# Fitting a minibinder to a DUF1330 protein

This site on a bacterial DUF1330 domain-containing protein mixes nonpolar helix surfaces with exposed backbone and scattered charges. A binder must cover the greasy patches while leaving polar groups either paired or wet.

Target: MAKMPTPEQITEFIGGPDGPVVMCNILKLKRNADGVVDPETFQEMMVYANGMREYVQRNGAEFVFGGLIDSQLVGDGAQDFQIMSMMRYPSREVFLKLAGDPEIAATIGKNRDIALESQWLLAMTEFGAGTAQ

Starting minibinder: SEEEEKEEALIQFLKSVKFWLEVIEIFKKKHPGDKKKLKVLEEQLQMRIDMPEKNPKADFNDDLPI

Structure prediction before any mutation:
Amino acid sequence: MAKMPTPEQITEFIGGPDGPVVMCNILKLKRNADGVVDPETFQEMMVYANGMREYVQRNGAEFVFGGLIDSQLVGDGAQDFQIMSMMRYPSREVFLKLAGDPEIAATIGKNRDIALESQWLLAMTEFGAGTAQ
Amino acid sequence: SEEEEKEEALIQFLKSVKFWLEVIEIFKKKHPGDKKKLKVLEEQLQMRIDMPEKNPKADFNDDLPI
Repeated sequence: MAKMPTPEQITEFIGGPDGPVVMCNILKLKRNADGVVDPETFQEMMVYANGMREYVQRNGAEFVFGGLIDSQLVGDGAQDFQIMSMMRYPSREVFLKLAGDPEIAATIGKNRDIALESQWLLAMTEFGAGTAQ
Repeated sequence: SEEEEKEEALIQFLKSVKFWLEVIEIFKKKHPGDKKKLKVLEEQLQMRIDMPEKNPKADFNDDLPI
């Protein structure tokens, strides 16, 4: 489990479908010695999440959903994750430009480094993305 | 030490440049002729190359955070 993509993952991502993409973040936060996520750790993640949300929304992204994961009803492997969020970007190119900005990473990215143990980051094409209503 | 910190910063800078060069190389093999997307990847590389001059204290951590 990692905090950054491989070169192969980036090339697969950017080579995916044109048009809008929903990016699904599934976050495992760092735990203390008692196996609990401290309020301070959660606060660091929220500083990052709120700052990035404001930044990407100014640049064409749209907030879709965010929530706390409280249980895994079916399957294995996700029991230790705390947060899921989804942002819609106009394109994969826009996502990469915004998320890959090293100057933004150097500022609020430090809050993420403090709080985040690991994540899954999934690119999704919405069902019915070709039909505007 | 300050010398160790400068060496580590240089190492992280070089790793970041190498990472994006590898991304570009793989993309060219898989998607020959896709100039638009290639330019996006080249801009990522260029931003890292330019960053020491624009912001000498920038951190070259290549986490893609969202």

The binder meets the site with two helices and a tail loop. All structures and binding outcomes here are computed, not measured. Each design mutates the incumbent, the best binder so far, and is compared with it.

## Design 1

V23K and I26V alter the binder's first helix, where V23 rests on target P7 and I10, and I26 on target P7, E8 and T11. This variant is predicted to bind far less tightly than the incumbent. No reliable pose emerges. Burying lysine's charge against nonpolar residues is a plausible cause, though I26V may contribute.

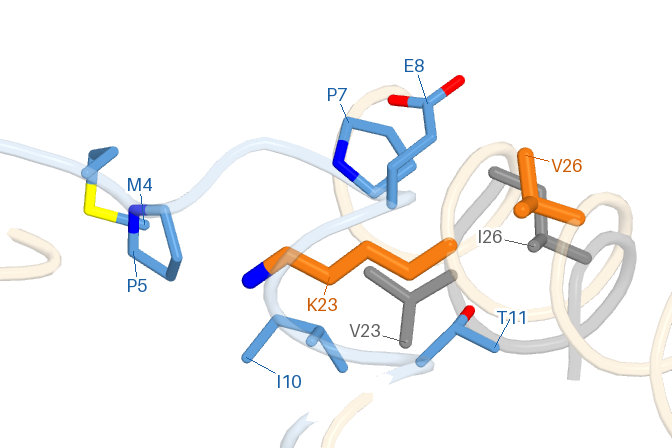
V23K and I26V, with old side chains gray, new ones orange, and target residues including P7, I10 and T11 blue. Only one of the repeated predictions is pictured each time, with dashes for its possible hydrogen bonds; the description keeps to bonds found in a majority of the models.

## Design 2

F19I replaces a ring covering target M4 through P7 and I10. In the second helix, Q44H changes a hydrogen-bond partner of target L96's backbone, and M47I a contact with target P102. For predicted binding, the combination is detrimental. I19 only grazes target M4 and P7, and H44 loses the hydrogen bond, while I47 keeps its contact. Either loss could be responsible.

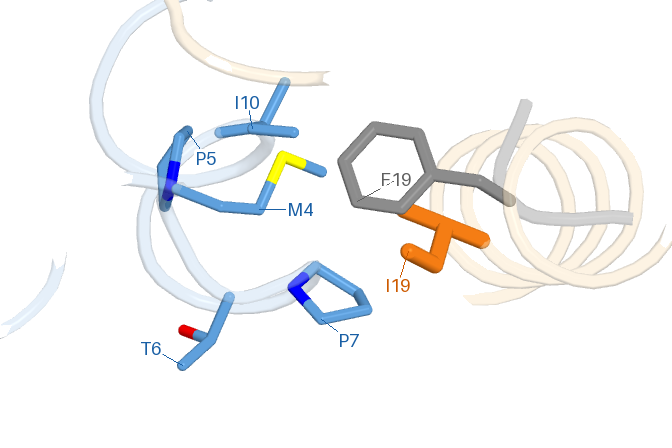
F19I beside target M4, P5, T6, P7 and I10.

## Design 3

L64F and I66V change the tail, where L64 touches target P5, I10 and L96, and I66 touches target M52, F95 and A99. The pair is modelled as roughly affinity-neutral and is not kept. F64 adds target F95 and A99 just as V66 releases them, so the changes may cancel.

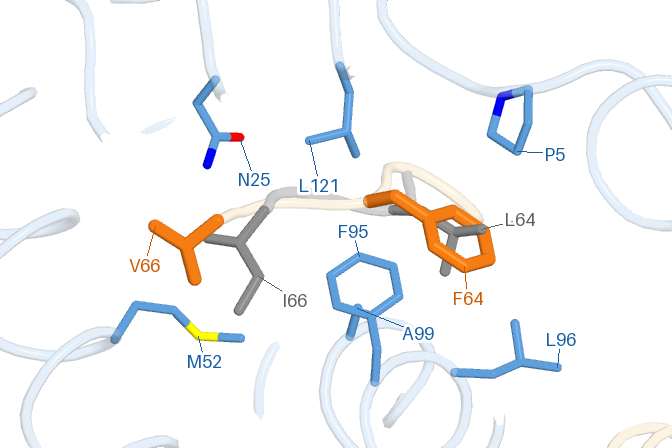
L64F and I66V among target P5, M52, F95, L96 and A99.

## Design 4

F19Q and V23W replace two first-helix residues that share target P7 and I10. Under these mutations, predicted affinity goes down sharply. The binder cannot be placed with confidence. Glutamine probably covers this patch poorly, and tryptophan may not fit where valine sat.

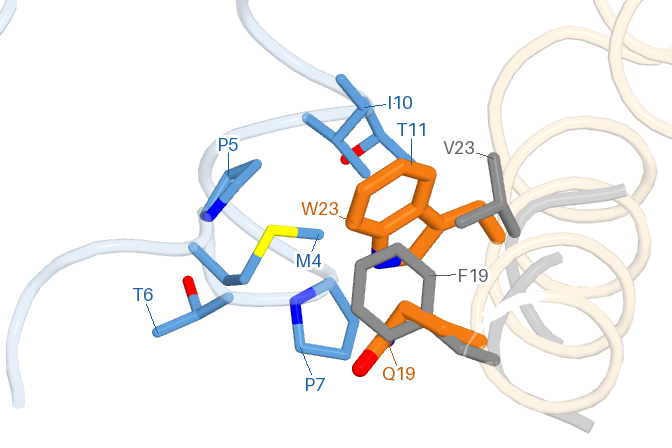
F19Q and V23W near target M4, P7 and I10.

## Design 5

V23R puts a charge at the contact with target P7 and I10, while L64F and I66F enlarge tail residues touching target L96 and F95, respectively. Here the mutations greatly lower predicted binding, leaving no dependable pose. L64F was tolerated in design 3, so suspicion falls on the arginine or on crowding between the two rings.

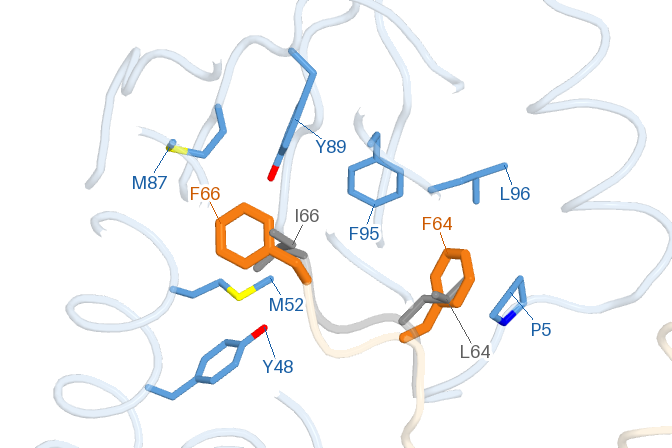
L64F and I66F near target Y48, M52, F95 and L96.

## Design 6

V23L enlarges the residue on target P7 and I10, F27H changes the first-helix ring on target T11 and I14, and D62V replaces a tail acid grazing target M4. The variant is expected to bind less tightly than the incumbent. L23 reaches target T11, but H27 barely meets its partners, V62 only brushes target R112, and binder W20 leaves target I10. Looser first-helix packing may outweigh the polar contacts gained elsewhere.

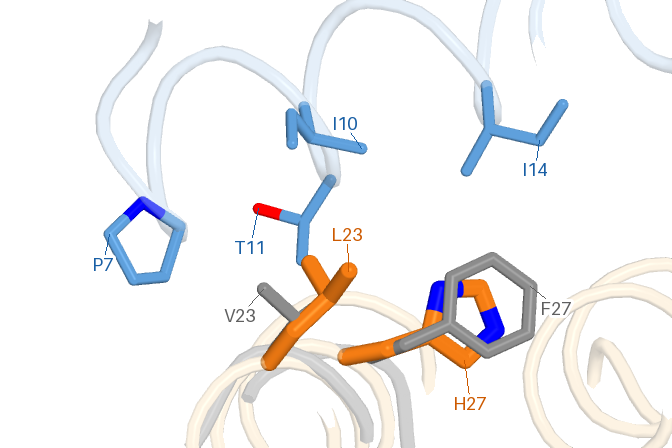
V23L and F27H facing target P7, I10, T11 and I14.

## Design 7

K37L and Q44L make two second-helix residues nonpolar. K37 hydrogen-bonds to the backbone of target I14 and G16 and forms a salt bridge with target D18; Q44 bonds to target L96's backbone. The computed effect on binding is detrimental. Both leucines still touch the target, but their side chains cannot make those bonds, which likely explains the decline.

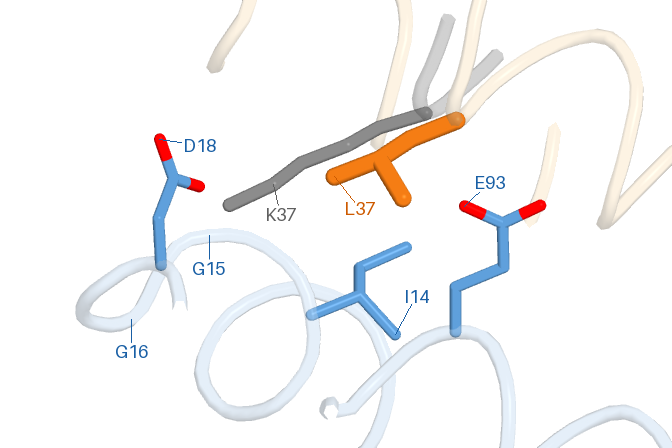
K37L beside target I14, G16, D18 and E93.

## Design 8

E22A removes a first-helix acid on target P7 and near target E8, M47V shortens the contact with target P102, and D63A removes the tail's salt bridge to target R112. The set is predicted to be about affinity-neutral, and the incumbent stays. A22 keeps its packing, while V47 and A63 largely disengage. Those contacts may be dispensable, or offset by reduced repulsion from target E8 and D113.

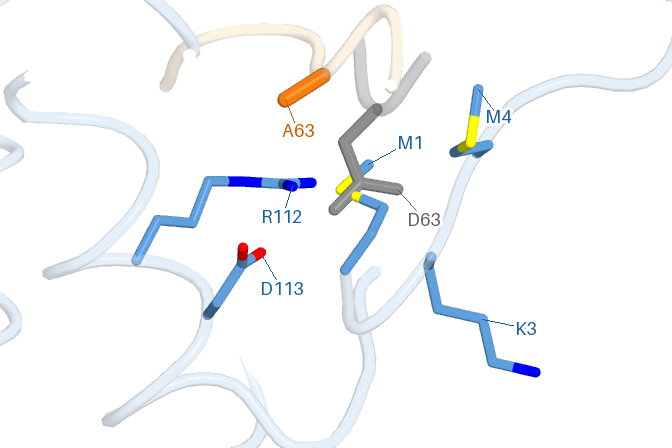
D63A near target M4, R112 and D113.

## Design 9

F19W enlarges the ring over target M4 through P7, D63E lengthens the partner of target R112, and I66V trims the residue on target M52, F95 and A99. Modelled affinity goes down. W19 loses target M4, E63 loses the salt bridge, and V66 moves to target Y48 and L121. Earlier designs tolerated both I66V and losing that bridge, which tentatively implicates tryptophan.

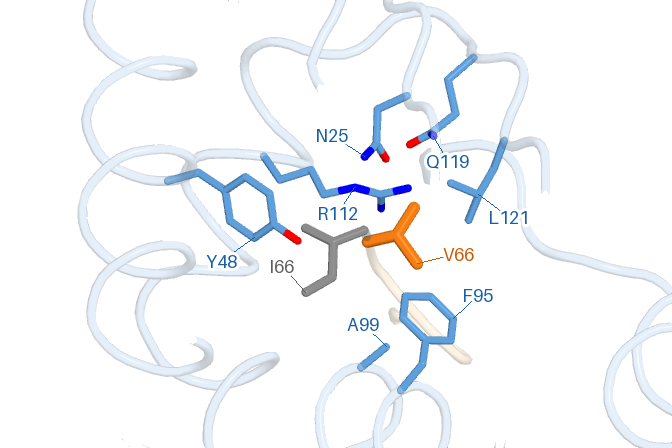
I66V among target Y48, F95, A99 and L121.

## Design 10

K37N and Q44L change the residues bonded to the target backbone at I14, G16 and L96, while L64V shrinks a contact with target P5, I10 and L96. Here predicted binding stays about level, and nothing is kept. The pose shifts: V64 nearly detaches, N37 retains the bond to target I14, and binder E43 pairs with target K97. These polar contacts may explain the contrast with design 7.

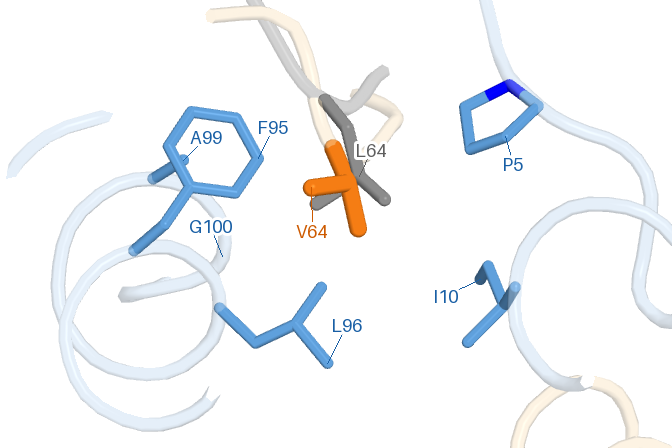
L64V near target P5, I10, L96 and A99.

## Design 11

E22W and K37F put aromatics in place of the acid on target P7 and the lysine bonded to target I14, G16 and D18. This variant is predicted to bind much less tightly than the incumbent. Without a trustworthy pose, contacts cannot explain it, though phenylalanine, like leucine, lacks lysine's hydrogen-bonding ability.

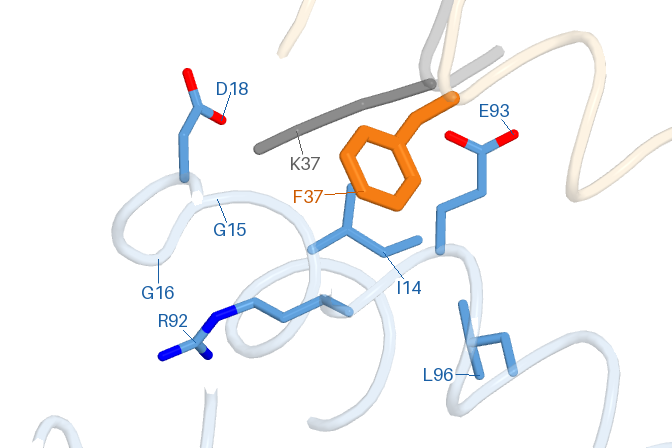
K37F beside target I14, G16, D18 and E93.

## Design 12

V23T introduces a hydroxyl at target P7 and I10. In the tail, A58F enlarges a residue with no stable contact, and P65A replaces a proline on target Y48, A99 and R112. For predicted binding, the trio is beneficial, and it becomes the incumbent.

In a shifted pose, T23 keeps valine's contacts, F58 covers target P102 and A106, and A65 meets target A105. Binder K54 gains a salt bridge to target E103, while binder D63 loses its own. Threonine probably fits because it is shaped like valine. The new ring and a more flexible tail may both help, but neither is tested alone.

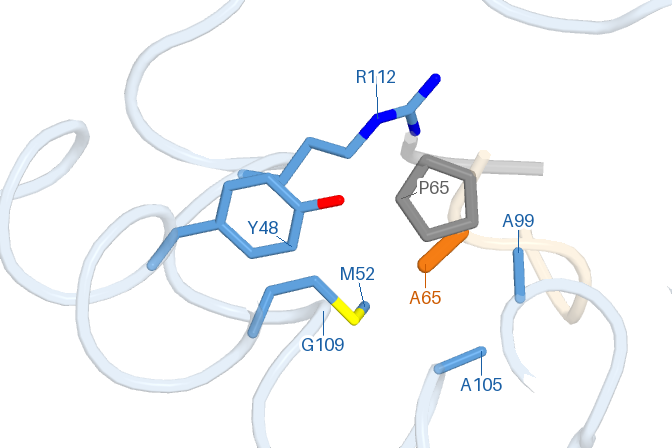
P65A among target Y48, A99, A105 and R112.

## Design 13

H31F changes a loop residue touching target G15, and L64R changes a leucine now lying on target M4, P5 and G100. The pair is modelled as affinity-enhancing, and both mutations carry forward. F31 adds target T11, R64 only skims target K3 and M4, and binder D62 forms a salt bridge with target K110. Extended ring packing, a rearranged tail, or both could supply the gain.

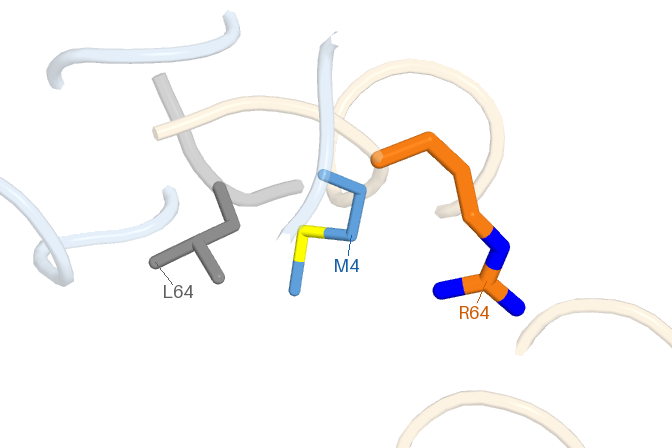
L64R near target M4, with the old binder laid onto the new pose.

## Design 14

F27D replaces the ring on target T11 and I14 with an acid, and L41F enlarges a second-helix contact with target I14. Predicted affinity drops steeply. F41 spreads onto target I10 and T11, but D27 barely reaches the target, and binder T23, F31 and K37 each lose an interaction. A charge probably suits this patch poorly, and F41's bulk may displace its neighbours.

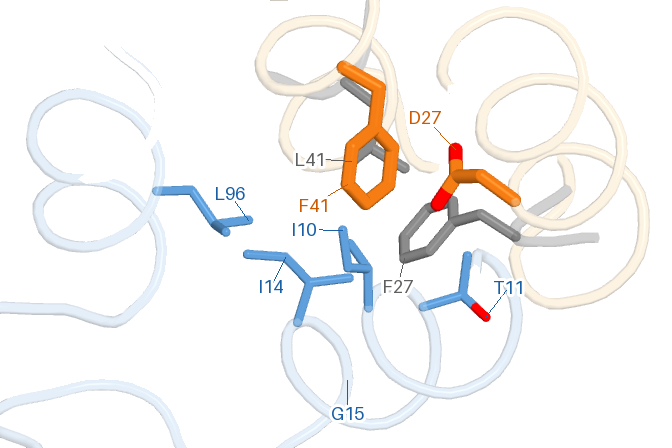
F27D and L41F around target I10, T11 and I14.

## Design 15

K37R changes the partner of target I14, G16 and D18, and M47L the contact with target P102. I66L alters the last residue, now on target M4, P5 and F95. Here computed binding holds roughly steady, so the incumbent remains. R37 keeps lysine's bonds and adds others to target P17 and E93, while L47 loosens and L66 touches target P5 and A99. Similar chemistry seems to do similar work.

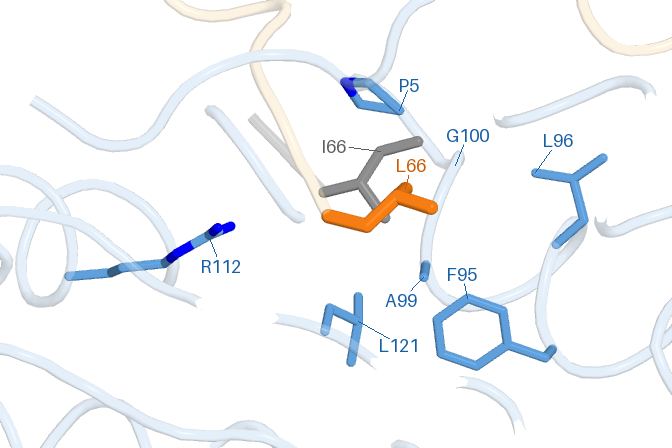
I66L near target P5, F95, A99 and R112.

## Design 16

K37R and I66L return, replacing the same contacts around target D18 and P5, with binder M47 intact. This variant is predicted to bind about as tightly as the incumbent and is not adopted. R37 again adds bonds but approaches the like charge of target R92, and L66's backbone gains bonds to target A99 and Q119. More contacts need not mean a better design, and comparison with design 15 suggests M47L matters little.

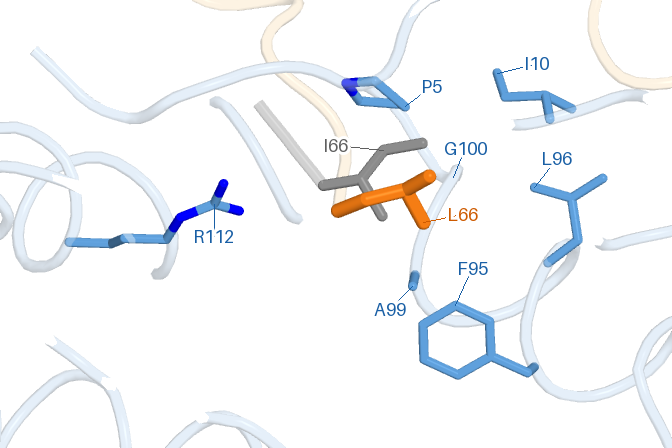
I66L among target P5, F95, L96, A99 and R112.

## What this target wants

The best binder is design 13, carrying V23T, H31F, A58F, L64R and P65A. It is predicted to bind far better than the start, with a confidently modelled interface.

Final sequence: SEEEEKEEALIQFLKSVKFWLETIEIFKKKFPGDKKKLKVLEEQLQMRIDMPEKNPKFDFNDDRAI

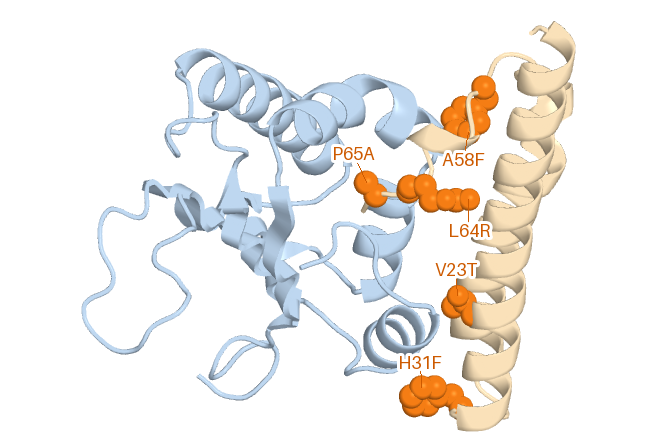
The final complex, with the target pale blue, the binder pale orange, and side chains that differ from the start as orange spheres.

The predictions favor nonpolar cover from target M4 to G15, supplied by binder F19, I26, F27 and F31, with a compact valine or threonine at position 23. At binder position 37 they favor a hydrogen-bond donor for the target backbone, such as lysine or arginine. Binder Q44 and R48 also bond to backbone, though Q44 can be replaced in some settings. The best design adds an aromatic at position 58 over target P102 and A106, and pairs binder K54 and D62 with target E103 and K110. Binder positions 47 and 63 to 66 appear more forgiving.

Because mutations came in groups, the warnings are inferences: the predictions disfavor large or charged residues at binder position 23, replacing phenylalanine at 19 or 27, and a nonpolar side chain at 37.